Mutations in a minibinder against a Sporocytophaga TIGR04076 family protein

The binder covered a largely helical surface of a TIGR04076 family protein from Sporocytophaga, where leucine, isoleucine and methionine side chains lay among polar and charged residues, next to a proline-containing loop. All structures and binding outcomes here came from computational prediction, and none was measured experimentally.

Target sequence (possibly one domain of the protein): METTQTYLKEIFATDQGAVYQCDKEGNFLLDFAGQTSAFKFPCFFALRKRINQIDLAKMISNPDTSSDIEIICPCGSNRVFVLNTMEIIQLKDLLNGAKVMMELNSILFERLYRVAV

Starting binder, 78 residues: MTREEIEELFEEARRKYFSEFVAEILELMRIVAAKAKEQKEHAPVYLRKMQRLAELVPPEGIEEVGRIFAELIEAVNQ

The predicted pose of the binder on its target:
Amino acid sequence: METTQTYLKEIFATDQGAVYQCDKEGNFLLDFAGQTSAFKFPCFFALRKRINQIDLAKMISNPDTSSDIEIICPCGSNRVFVLNTMEIIQLKDLLNGAKVMMELNSILFERLYRVAV
Amino acid sequence: MTREEIEELFEEARRKYFSEFVAEILELMRIVAAKAKEQKEHAPVYLRKMQRLAELVPPEGIEEVGRIFAELIEAVNQ
Repeated sequence: METTQTYLKEIFATDQGAVYQCDKEGNFLLDFAGQTSAFKFPCFFALRKRINQIDLAKMISNPDTSSDIEIICPCGSNRVFVLNTMEIIQLKDLLNGAKVMMELNSILFERLYRVAV
Repeated sequence: MTREEIEELFEEARRKYFSEFVAEILELMRIVAAKAKEQKEHAPVYLRKMQRLAELVPPEGIEEVGRIFAELIEAVNQ
């Protein structure tokens, strides 16, 4: 049962999806390509690392369209991602943007909370 | 730092990330254009990849996309 929707904070969004943080369950929700997947924090960052390790220059340089597929089985999830080069770029954008926003939000919370107190 | 200064840092970081994403897409487009010139027998495949990459570029990158496409079309026509 997805009981956490009222506690979701949008971290970053693109035209292709969004990343939400669920404080109640202590996880991230990744909405990508019309599907939503839940990740514990370490598994979310492992997925981001895996996506960033893909050699996009090599993939885009290959004229064989039947080889334009990367299969990713993230930790802590039964969901398998079967992605072409463009979907990898879109997911990479979403995950990297989310990480930047998480880091900045952490800095802003620390600064604003300390000043306000 | 003031709240306003922190919020400005937030906006600058977001803008920098956005610029880095655009630069990555444009670099991939240049790689595809070079491959299309090198492997003309596969030009239709690379032109399709180029079109799909261009669809990912936000408005501030559209002028550079146009330059890359113009160069590719000229190179393919010799």

The binder met this surface mainly through its first two helices. Each round mutated the baseline, the best design up to that point, and was compared with it.

1. K49→L with L53→M, both in binder helix 2, was likely a major setback. K49 had rested against target I60 and hydrogen-bonded to the backbone of target N62, while L53 had touched target I60 and M86. The variant could not be placed on the target with confidence. Leucine cannot make the lysine's side-chain hydrogen bond, but the two mutations were not separated. The baseline was kept.

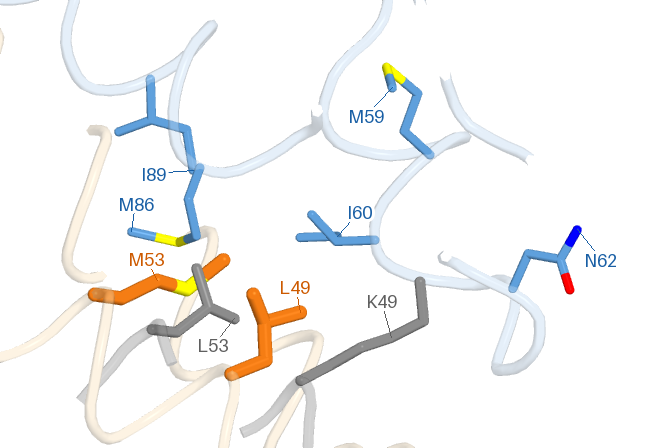
Binder K49→L and L53→M near target I60, N62 and M86, with old side chains in gray, new ones in orange and target residues in blue. Throughout, dashed lines are the polar contacts of just the one model drawn; some don't hold up in repeat predictions, and the text doesn't count them.

2. In the L9→N, L28→N variant, predicted recognition of the target was much poorer. Both sites lay in helix 1. Position 9 lost only a glancing contact with target L104, whereas position 28 exchanged target L56 and I89 for I60. Among other shifts, binder L53 left target I60 and M86. A polar amide probably suited this hydrophobic patch badly, although L9→N may have contributed. Neither was retained.

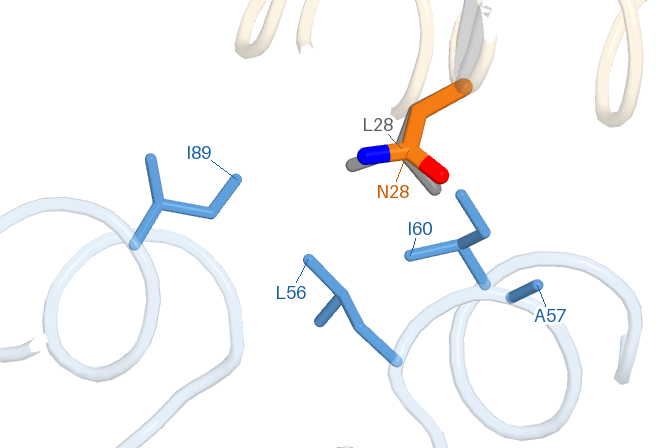
Binder L28→N beside target L56, I60 and I89.

3. Predicted binding under F21→M and E24→L, in helix 1, was preserved. Methionine kept the phenylalanine's contact with target D93 but not with I89. Leucine lay against target K92, where glutamate had formed a salt bridge. Neither lost interaction appeared essential, and the baseline stood.

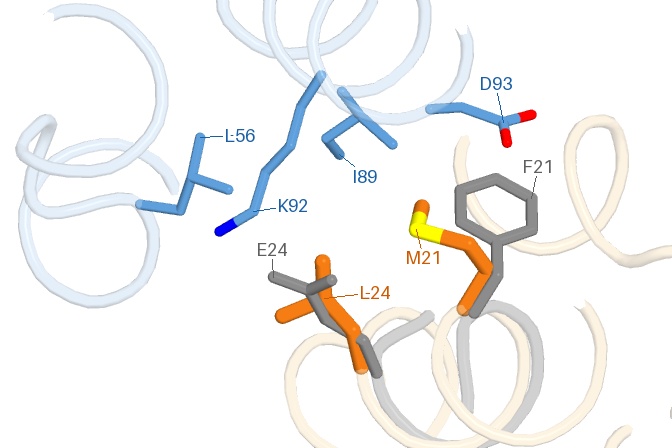
Binder F21→M and E24→L with target I89, K92 and D93.

4. With K49→F alone, the binder ended up binding far worse in the model. No reliable complex emerged to replace the lysine's contacts with target I60 and N62. As in round 1, a hydrophobic residue had displaced the amine, suggesting that this site needed a slender hydrogen-bond donor able to reach the target backbone. K49 stayed.

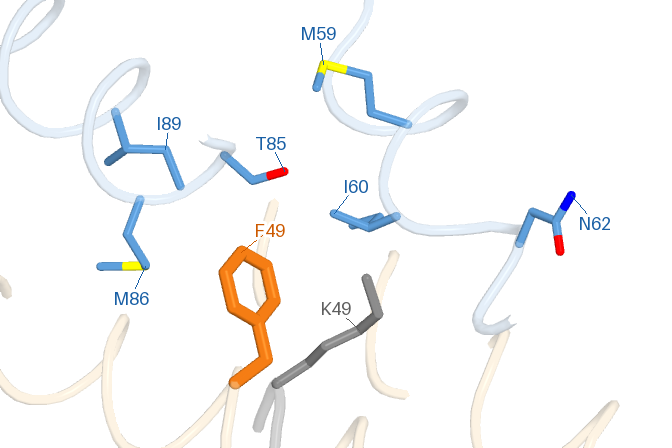
Binder K49→F near target I60 and N62.

5. Computed affinity following E7→I and F21→Y turned out essentially unchanged. Position 7, in helix 1, made no lasting target contact with either side chain. Tyrosine at 21, like methionine earlier, retained target D93 and lost I89, again pointing to a tolerant position. Neither mutation was adopted.

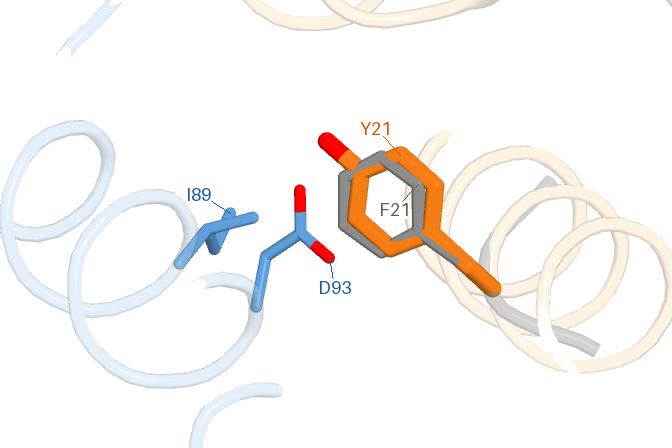
Binder F21→Y beside target I89 and D93.

6. In this binder, L28→P with H42→T sharply reduced predicted binding. L28 had contacted target L56 and I89, and H42, in the loop after helix 1, had leaned on target P63. The model found no trustworthy arrangement for the variant. Proline lacks a backbone amide hydrogen and may have distorted helix 1, though the threonine's share was unknown. The pair was discarded.

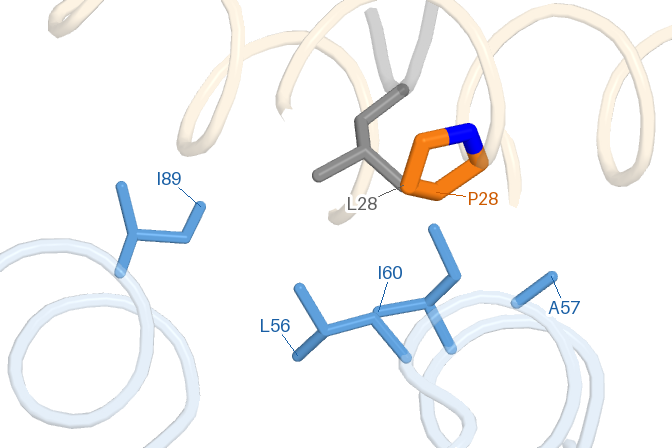
Binder L28→P near target L56 and I89.

7. I6→V with Y46→F was likely an improvement. In helix 1, I6 had packed against target L108 and L112, whereas valine only grazed L108. In helix 2, phenylalanine lost the tyrosine's hydrogen bond to the target S61 backbone but stayed against S61 and P63, so the ring seemed to matter more than the hydroxyl. Binder F10 also gained target N105. These contacts did not clearly explain the gain. Both mutations entered the baseline.

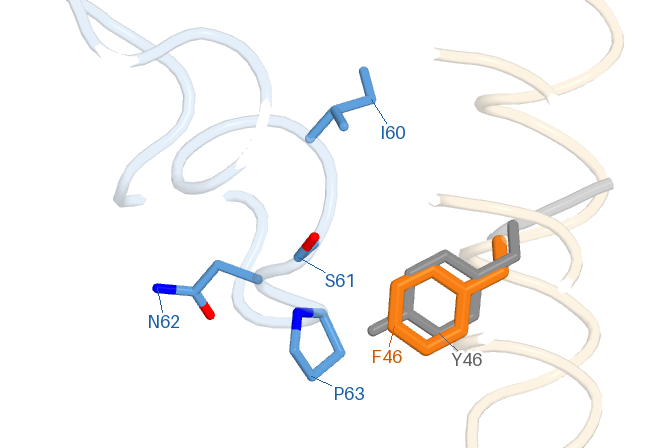
Binder Y46→F against target S61 and P63.

8. In the V32→A, L56→V variant, modelled recognition of the target was intact. Alanine in helix 1 scarcely reached target I60, which valine had covered. In helix 2, the shortened residue 56 lost target I89 and only brushed Q90. New contacts from binder L28, I31 and F46 to target I60, A57 and N62, respectively, may have compensated. The baseline did not change.

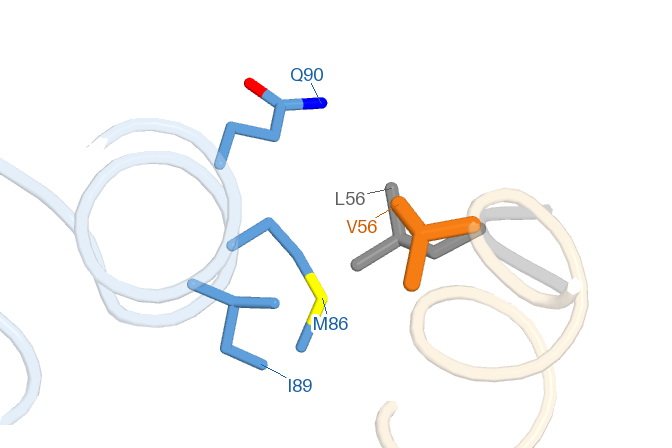
Binder L56→V near target M86, I89 and Q90.

9. Binding under I25→V and L56→M was predicted to improve. Valine in helix 1 largely withdrew from target I89, while methionine kept target I89 and Q90 and added M86. Binder Y17 also gained target V100, and K49 a hydrogen bond to the target I60 backbone. The longer, flexible methionine plausibly fitted this patch well, but it was not tested alone. Both mutations were carried forward.

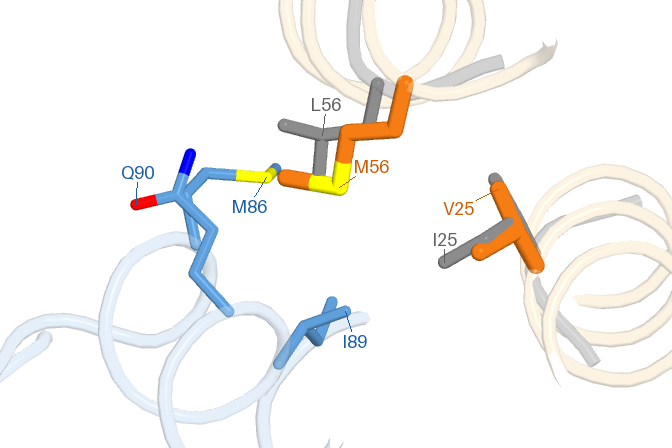
Binder L56→M and I25→V with target M86, I89 and Q90.

10. With M1→I and V45→L, the binder ended up with weaker predicted binding. The N-terminal residue moved from a faint contact with target L108 to packing against L112. Position 45, in helix 2, stayed on target P63, but binder M56 lost target Q90. The larger leucine may have nudged helix 2, although the cause was not isolated. The baseline was kept.

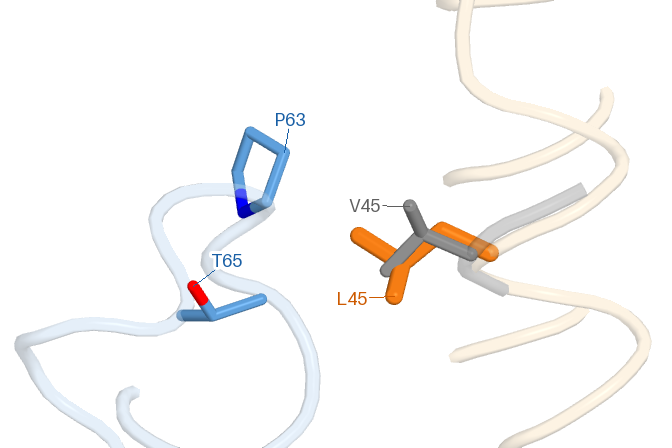
Binder V45→L beside target P63 and T65.

11. Modelled affinity following E24→K and K35→I, in helix 1, turned out lower. Position 24 gave up its salt bridge to target K92 and all stable target contact, while position 35 remained against target S61. Since leucine at 24 had been tolerated in round 3, repulsion between lysines was a likelier explanation than the missing bridge, though K35→I could also have been responsible. Neither was retained.

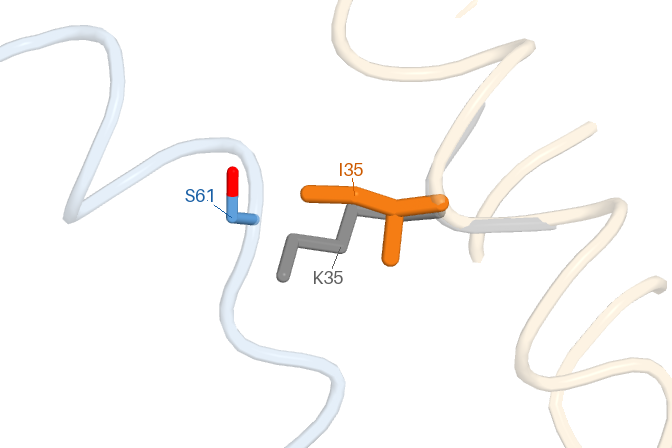
Binder K35→I beside target S61.

12. In this binder, Y17→H boosted predicted binding. Like tyrosine, the helix 1 histidine contacted target F12, D93, N96 and G97 and hydrogen-bonded to both the side chain and backbone of D93. Only the contact with target V100 was lost. The smaller polar ring may have fitted more comfortably beside the aspartate and glycine, although no new contact accounted for the gain. H17 joined the baseline.

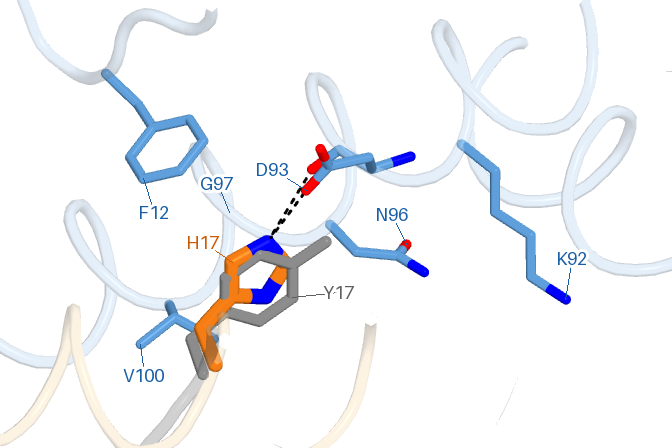
Binder Y17→H among target F12, D93, N96, G97 and V100.

13. I31→V was likely neutral. Both side chains at this helix 1 position only skimmed target A57, I60 and S61, so removing one carbon presumably cost little. Binder L28 gained target A57, without evident benefit, and I31 stayed.

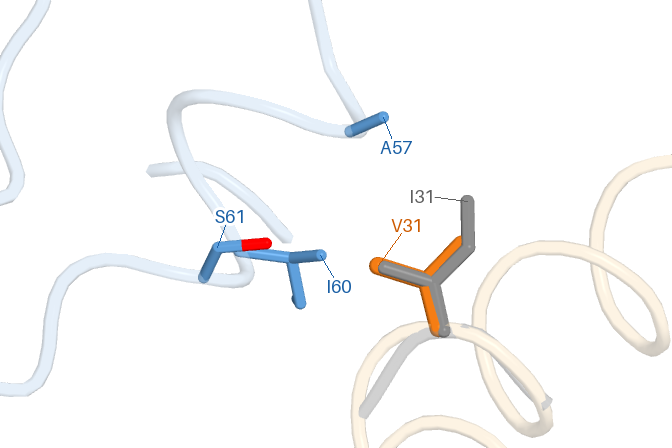
Binder I31→V near target A57, I60 and S61.

14. In the F10→Y, M50→F variant, computed recognition of the target was much the same. Tyrosine in helix 1 kept target L104 and L108, lost M101, and hydrogen-bonded to N105 where phenylalanine had simply packed. Binder L9 gained target L104, and position 50, in helix 2, had no consistent target contact before or after. The changes may have offset one another, and neither mutation was adopted.

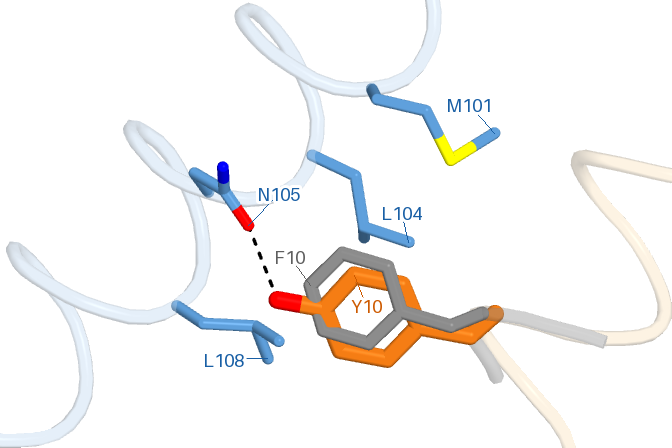
Binder F10→Y with target M101, L104, N105 and L108.

15. Expected binding under A33→L was preserved. Neither residue at this helix 1 site engaged the target steadily, so the added bulk presumably had nothing there to grip. The baseline stood.

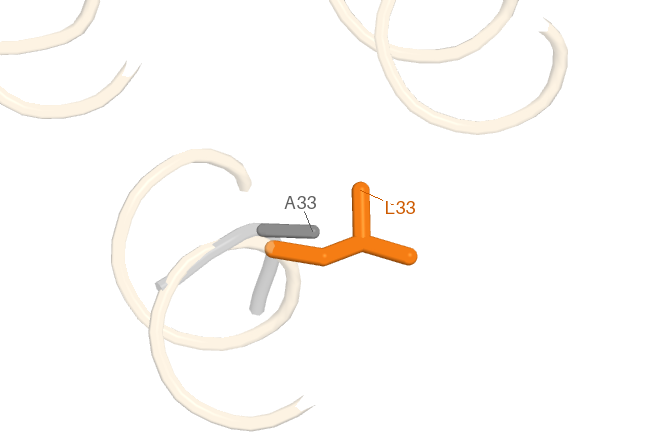
Binder A33→L, with no target residue close enough to be drawn.

16. With Q51→E, the binder ended up binding about as well as before in the model. This helix 2 position made no persistent target contact in either form, and the new negative charge apparently found no partner. Q51 was kept.

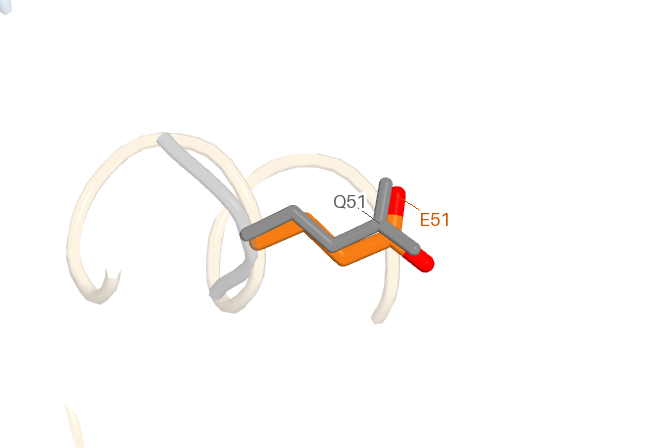
Binder Q51→E, with no target residue near enough to show.

17. Predicted affinity following R14→F and L28→I, in helix 1, turned out lower. Phenylalanine kept target M101 and added F12, while isoleucine kept target L56 and I89 and added I60. Binder M1 and V6 gained target R111 and L108, respectively, but F10 lost target N105. The broader contact thus brought no benefit. Altered side-chain shape at either site may have shifted the helix, and both mutations were discarded.

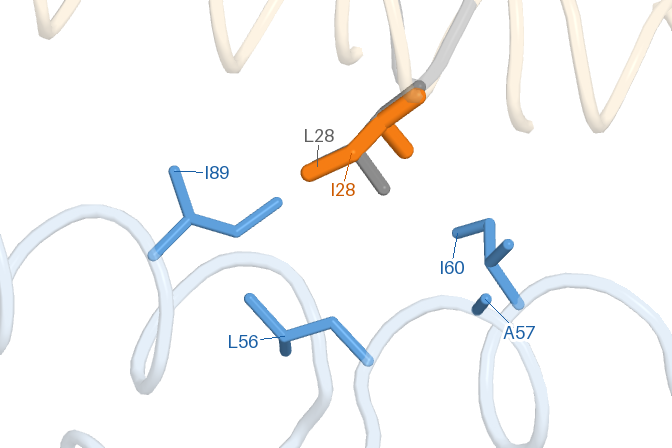
Binder L28→I among target L56, I60 and I89.

The best design was that of round 12, carrying I6→V, Y17→H, I25→V, Y46→F and L56→M. It had a confidently modelled interface and was predicted to bind far better than the starting binder.

Final binder: MTREEVEELFEEARRKHFSEFVAEVLELMRIVAAKAKEQKEHAPVFLRKMQRLAEMVPPEGIEEVGRIFAELIEAVNQ

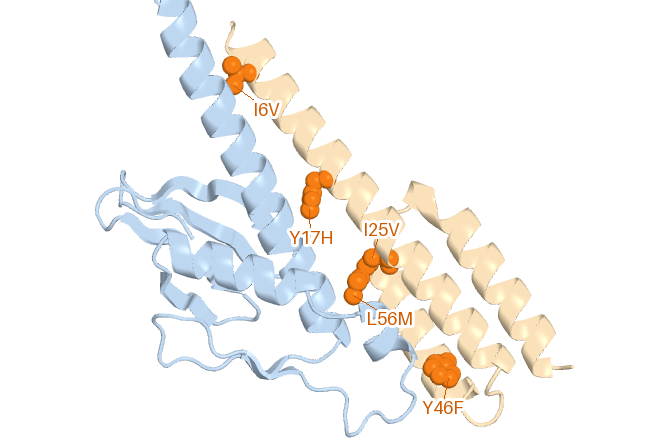
The whole final complex, with the target in pale blue, the binder in pale orange and side chains that differ from the start as orange spheres.

Overall, the predictions favored a hydrophobic interface with a few polar anchors. Binder L28, V32, L53 and M56 covered the patch formed by target L56, I60, M86 and I89. An aromatic ring at binder position 10 lay on target L104 and L108, and binder H42, V45 and F46 met target P63. Single mutations gave the clearest preferences: histidine over tyrosine at binder position 17, hydrogen-bonding to target D93, and lysine over phenylalanine at 49, reaching the backbone of target I60 and N62.

The predictions disfavored hydrophobic replacements for binder K49. On the weaker evidence of paired mutations, they also argued against asparagine, proline or isoleucine at binder position 28, a positive charge facing target K92, and extra bulk at binder position 45. Binder positions 21, 31, 33 and 51 accepted the substitutions tried, with no predicted gain.